Side-chain replacements in a nanobody against a RelE/ParE family toxin

The target is a type II toxin-antitoxin system RelE/ParE family toxin from Verrucomicrobiota.

Target sequence: MIRVLLSERIKKTAGKLPPDVREKASQAIADVGPAFGDPHQHRGLGLRKLARRSYEVRVHLQWRVVFIYDGKTLIAYDVMNHDEVLLWLRGQRK

Starting nanobody, numbered sequentially rather than by an antibody scheme: QVQLVESGGGSVQPGGSLRLSCVVSGYTDSILGTGWFRQVPGKGLEWVSGILVLSGATYYADSVKGRFTISQDNAKNTVYLQMNSLKPEDTAMYYCAAGQGYFSSRRGYPYWGKGTQVTVSS

All structures and binding outcomes described here are computed predictions, and none comes from an experiment.

1. The mutant changes Asp29 to Ser and Leu32 to Val in the nanobody's CDR1, and is predicted to bind more tightly than the starting design. Asp29 forms a salt bridge with target Lys11 but lies near the like charge of target Glu8. Ser29 gives up both, keeps the backbone pairing with target Leu6 and adds a hydrogen bond to that residue's backbone. Val32 retains target Val4, Leu6 and Ile29 and adds Ala30. Either replacement could be responsible, and the pair becomes the reference for further comparison.

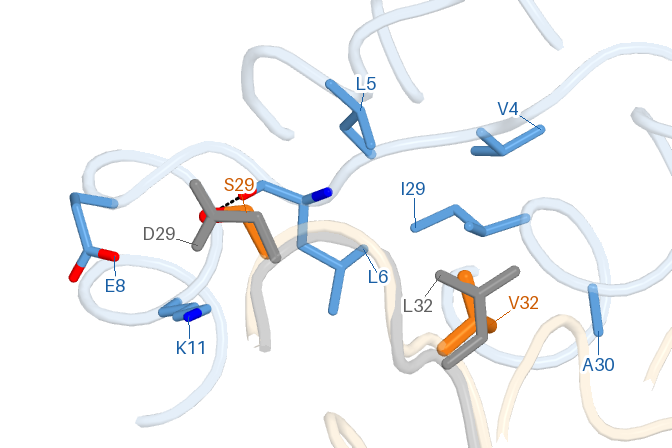
Asp29 to Ser and Leu32 to Val near target Leu6, Glu8, Lys11 and Ile29, with old side chains gray, new ones orange and target residues blue. The close-ups each come from a single predicted structure, whose polar contacts are dashed; only those that persist from model to model count as bonds in the text.

2. Changing Leu54 to Phe in CDR2 and Gly108 to Gln in CDR3 gives a mutant predicted to bind far more weakly. In the reference, Leu54 rests against target Leu6, Lys11 and Ala14, while Gly108 only grazes target Met1. The mutant cannot be placed reliably on the target, so crowding by the ring is only a possible cause.

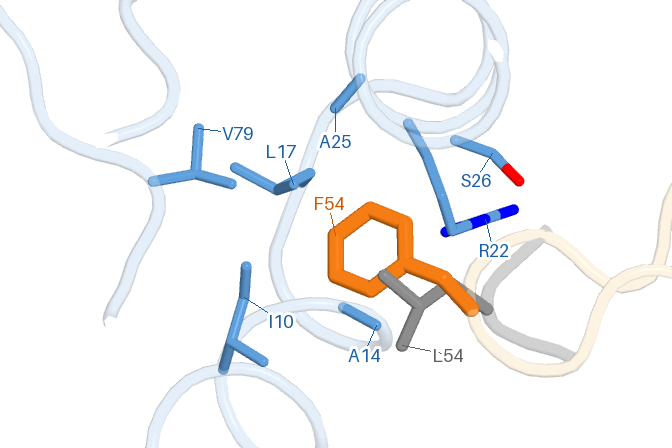
Leu54 to Phe among target Ile10, Ala14, Leu17 and Ser26.

3. With Gly108 to Leu alone, the nanobody is predicted to bind more tightly. Glycine hardly reaches target Met1, whereas leucine lies against both Met1 and Pro34. Covering these nonpolar side chains probably outweighs the loss of a hydrogen bond from binder Tyr111 to target Arg3. Leu108 joins the reference.

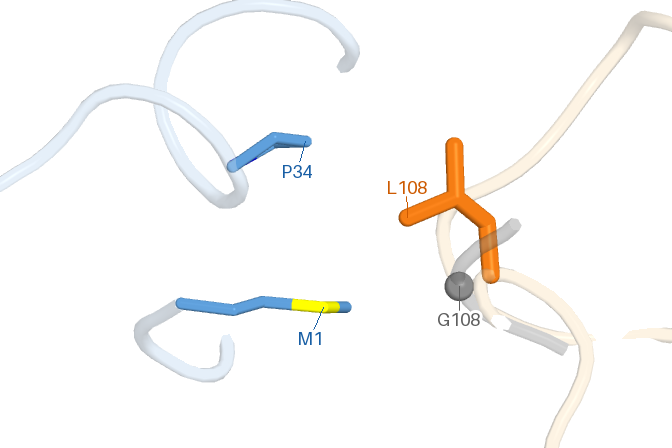
Gly108 to Leu beside target Met1 and Pro34.

4. The Leu54 to Tyr mutant is predicted to bind far more weakly. Leucine now sits among Ile10, Lys11, Ala14 and Ser26 on the target's helices, and with tyrosine no dependable complex emerges. This single replacement shows that position 54 itself is sensitive, perhaps because the site cannot accommodate a long, rigid ring.

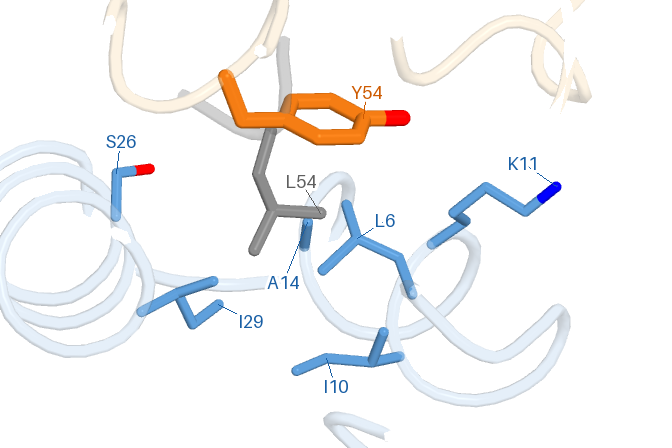
Leu54 to Tyr among target Ile10, Lys11, Ala14 and Ser26.

5. Ser29 to Thr comes with Ala57 to His in CDR2, and the mutant is predicted to bind more weakly. Thr29 preserves the backbone hydrogen bond with target Leu6, and His57 touches target Glu23 as alanine does. Binder Leu52 loses contact with target Gln27, but otherwise the contacts offer little explanation.

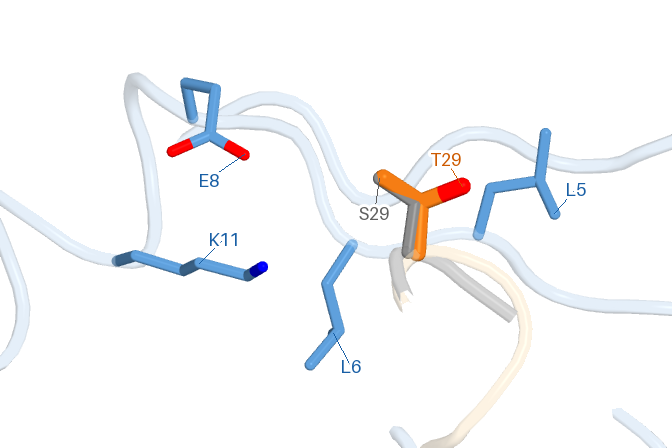
Ser29 to Thr near target Leu5, Leu6, Glu8 and Lys11.

6. A mutant carrying Ser55 to Ala and Tyr59 to Arg, both in CDR2, is predicted to bind more weakly. Ser55 touches target Arg22 and hydrogen-bonds to Ser26; alanine adds contact with target Glu23 but loses the bond. Arg59, like the tyrosine, only brushes target Gln27. Binder Leu52, Leu54 and Tyr102 also lose contact with target Gln27, Ser26 and Ala30, respectively, suggesting a looser fit along this helix.

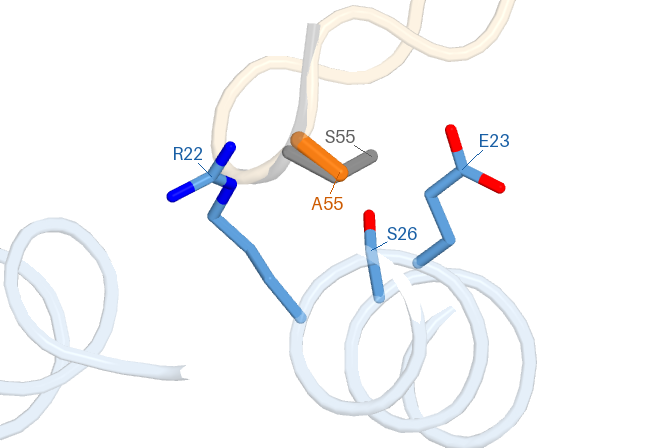
Ser55 to Ala beside target Arg22, Glu23 and Ser26.

7. When Leu54 to Glu is combined with Gln100 to Asn in CDR3, the nanobody is predicted to bind far more weakly. No trustworthy structure results. Glutamate would put a charge where leucine makes nonpolar contacts, and the shorter asparagine might miss the hydrogen bond that Gln100 makes to the backbone of target Val4. Their effects cannot be separated.

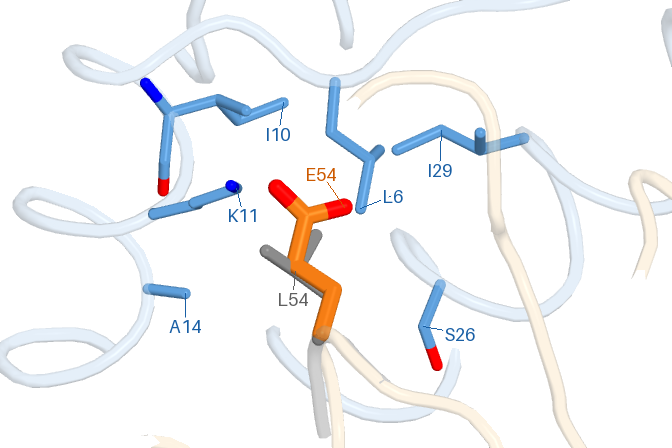
Leu54 to Glu, laid onto the reference pose, among target Ile10, Lys11, Ala14 and Ser26.

8. Pairing Ser55 to Ala with Tyr59 to Ile yields a mutant predicted to bind far more weakly. Ala55 still hydrogen-bonds to target Ser26, using its backbone, but Ile59 makes no lasting contact, and binder Tyr102 loses its hydrogen bond to target Asp31. This mutant differs from mutant 6 only at position 59, so that position seems to matter more than its faint contact suggests.

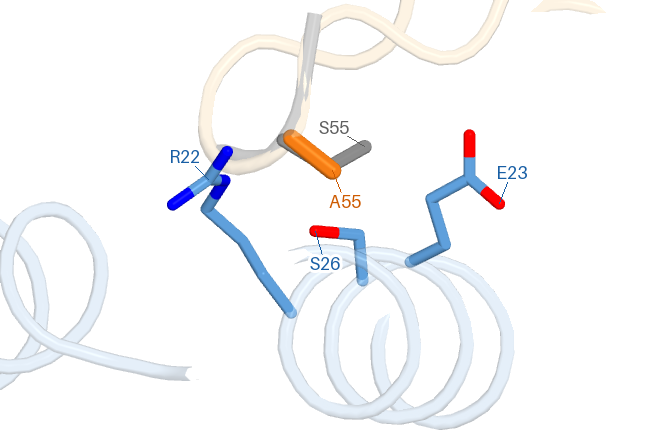
Ser55 to Ala with target Arg22, Glu23 and Ser26.

9. With Leu52 to Ile in CDR2, the nanobody is predicted to bind far more weakly. Leu52 lies against target Ser26 and Gln27, while the mutant finds no convincing position on the target. The two side chains match in size and are both hydrophobic, so shape is the likely issue: isoleucine branches closer to the backbone.

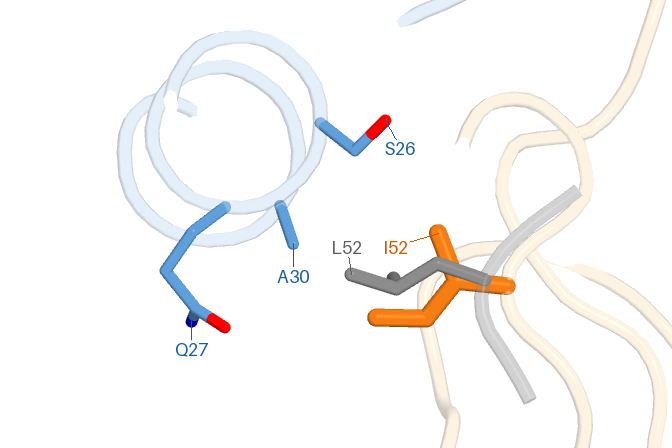
Leu52 to Ile beside target Ser26, Gln27 and Ala30.

10. The replacements are Ser29 to Trp and Gln100 to Val, and the mutant is predicted to bind far more weakly. Trp29 lies against target Leu5, Ser7 and Ile75, and the backbone pairing with target Leu6 passes to binder Ser30. Val100 touches target Ala30 and lacks the hydrogen bond to Val4. CDR2 also loses contacts with target Arg22, Glu23 and Gln27, which suggests that the loops shift unfavorably.

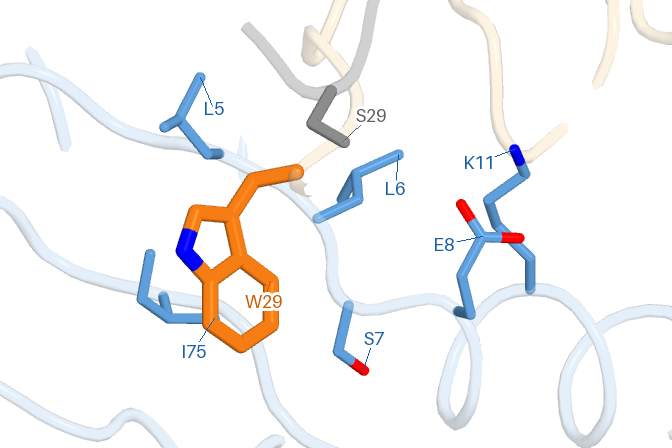
Ser29 to Trp near target Leu5, Leu6, Ser7 and Ile75.

11. Ser29 to Asp together with Gln100 to Leu produces a mutant predicted to bind more weakly. Asp29 restores both the salt bridge to target Lys11 and the close approach to Glu8. Leu100 still touches target Met1 and Val4 but has no amide to bond with the Val4 backbone, a plausible though not isolated cost.

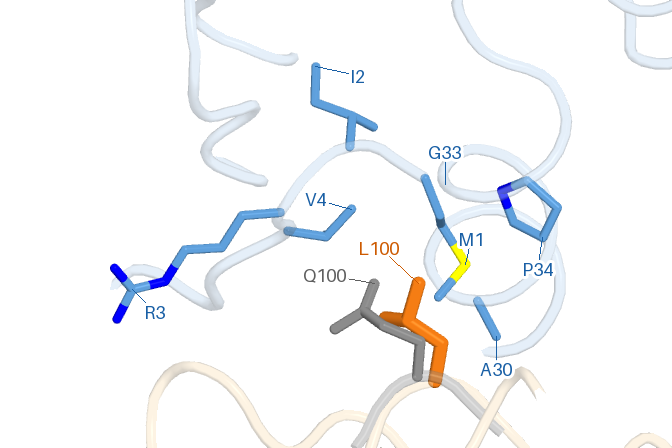
Gln100 to Leu near target Met1, Arg3, Val4 and Pro34.

12. With Val32 to Ser and, in CDR3, Arg107 to Tyr, the mutant is predicted to bind far more weakly. Val32 covers target Leu6, Ile29 and Ala30, whereas Arg107 scarcely meets target Met1. The mutant's placement is uncertain, but a small polar serine facing that hydrophobic patch is the more likely cause.

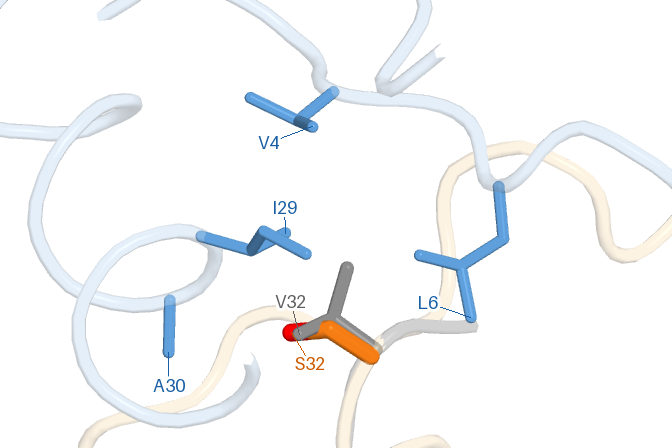
Val32 to Ser, laid onto the reference pose, facing target Val4, Leu6, Ile29 and Ala30.

13. A mutant with Leu52 to Phe and Gln100 to Tyr is predicted to bind far more weakly. Aromatic rings replace both the leucine against target Ser26 and Gln27 and the glutamine bonded to target Val4. Either ring may fit poorly, and there is no reliable complex to distinguish them.

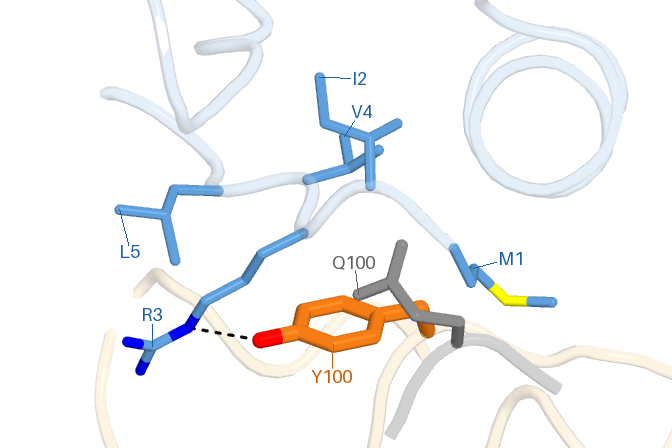
Gln100 to Tyr beside target Met1, Ile2, Arg3 and Val4.

14. Changing Tyr59 to Leu and Gln100 to Ile gives a nanobody predicted to bind far more weakly. Leu59 has no stable partner on the target. Ile100 touches target Met1, Val4, Gly33 and Pro34, but the hydrogen bond to Val4 is gone, as are packing contacts elsewhere with target Ser26, Gln27 and Ala30. The added nonpolar contact apparently cannot compensate.

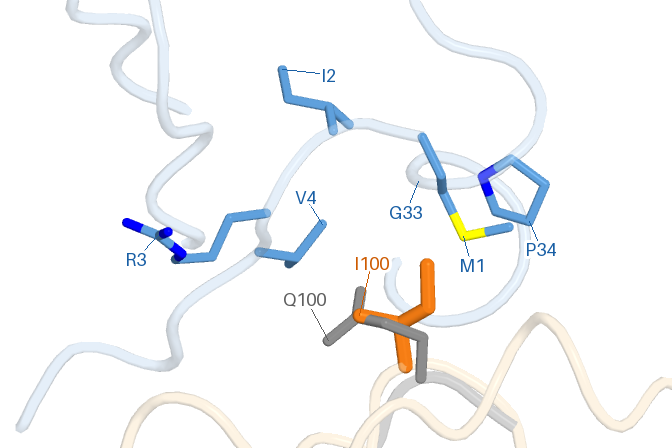
Gln100 to Ile near target Met1, Val4, Gly33 and Pro34.

15. With Ser29 to Asp and Ser30 to Val in CDR1, the mutant is predicted to bind about as tightly as the reference. Asp29 again meets both target Lys11 and Glu8, and Val30 settles against target Arg3 and Leu5, which serine only skims. Binder Gln100 trades its bond to target Val4 for bonds to the backbone of Ile29 and Ala30. Gains and losses seem to cancel, and neither replacement is kept.

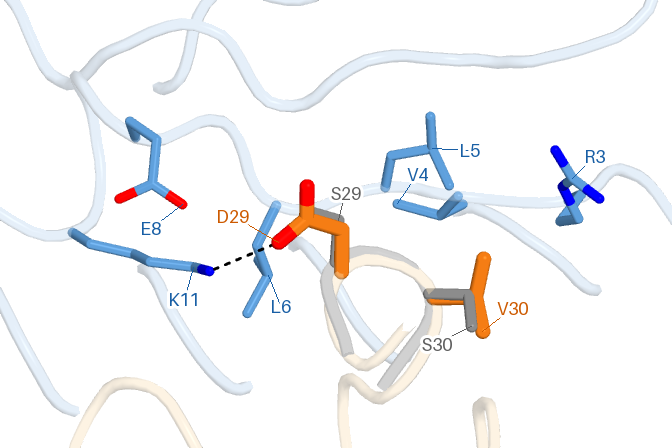
Ser29 to Asp and Ser30 to Val near target Arg3, Leu5, Glu8 and Lys11.

16. The mutant combining Leu52 to Arg and Leu54 to Met is predicted to bind far more weakly. Both leucines normally sit against the target's helices, and without them no credible arrangement is found. The charge of arginine, the unbranched shape of methionine, or both may spoil the fit.

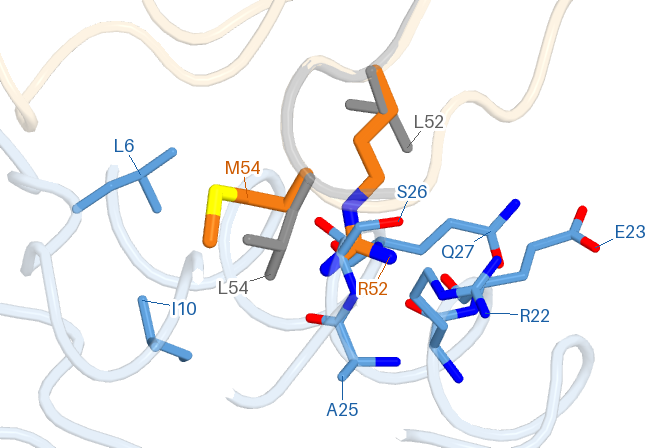
Leu52 to Arg and Leu54 to Met, laid onto the reference pose, near target Ile10, Glu23, Ser26 and Gln27.

17. Leu52 to Asn accompanies Leu108 to Phe, and the nanobody is predicted to bind far more weakly. Its bound position is unresolved. Asparagine would make the contact with target Ser26 and Gln27 more polar, and phenylalanine would add bulk at target Met1 and Pro34. Given the sensitivity of position 52, this says little about Phe108 alone.

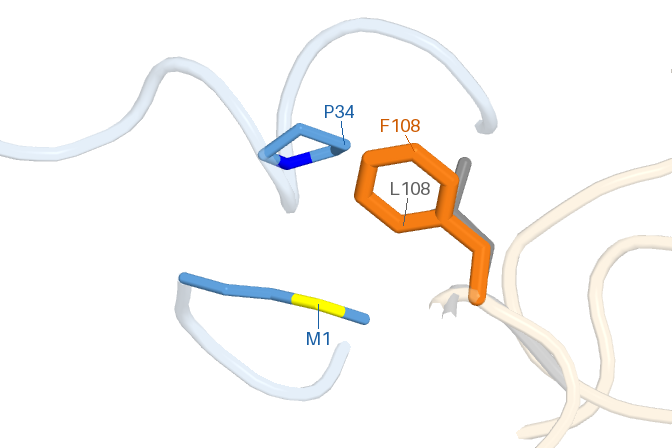
Leu108 to Phe, laid onto the reference pose, beside target Met1 and Pro34.

18. With Val32 to Leu and, in CDR3, Pro110 to Asp, the mutant is predicted to bind more tightly. Leu32 reaches target Val4 as well as Leu6, Ile29 and Ala30. Pro110 has no persistent contact, whereas Asp110 forms a salt bridge with target Arg3. Either gain may offset the contacts lost between binder Tyr27, Val53 and Gln100 and target Leu5, Leu6 and Met1, respectively. Both replacements are kept.

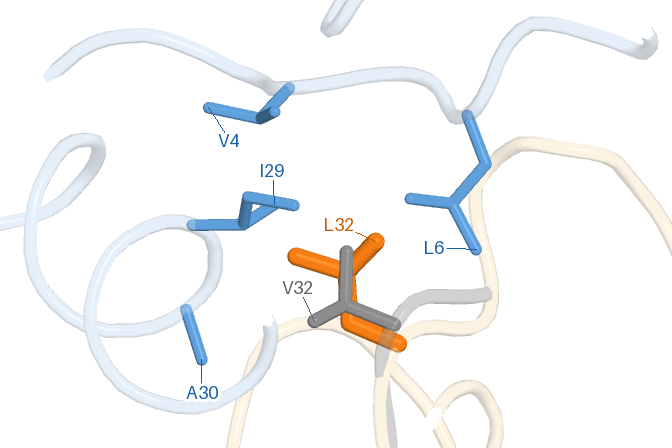
Val32 to Leu facing target Val4, Leu6, Ile29 and Ala30.

Mutant 18 is the best design overall and is predicted to bind far more tightly than the start. It carries Asp29 to Ser, Gly108 to Leu and Pro110 to Asp, with position 32 back at leucine.

Final sequence: QVQLVESGGGSVQPGGSLRLSCVVSGYTSSILGTGWFRQVPGKGLEWVSGILVLSGATYYADSVKGRFTISQDNAKNTVYLQMNSLKPEDTAMYYCAAGQGYFSSRRLYDYWGKGTQVTVSS

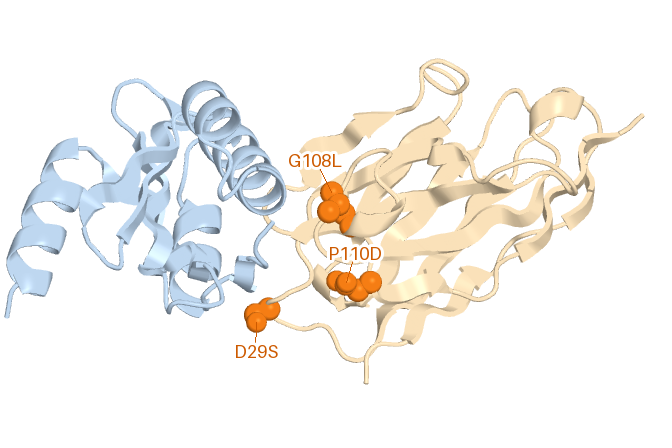
The final complex, with the target pale blue, the nanobody pale orange and side chains that differ from the start as orange spheres.

The predictions favor aliphatic side chains at the main packing sites. Binder Leu32 covers target Val4, Leu6, Ile29 and Ala30, where valine also serves. Binder Leu52 and Leu54 fit the target's helices around Ala14, Ser26 and Gln27, and binder Leu108 covers target Met1 and Pro34, the only gain traced to a single replacement.

Around these, the predictions favor polar partners. Binder Ser29 and Gln100 hydrogen-bond to the target's strand backbone at Leu6 and Val4, binder Ser55 bonds to target Ser26, binder Tyr102 bonds to target Gln27 and Asp31, and binder Asp110 pairs with target Arg3.

They argue most clearly against replacing binder Leu52 or Leu54, even with isoleucine at position 52. On the less direct evidence of paired replacements, they also discourage a bulky residue at 29, a small polar one at 32, and the removal of Ser55, Tyr59 or Gln100.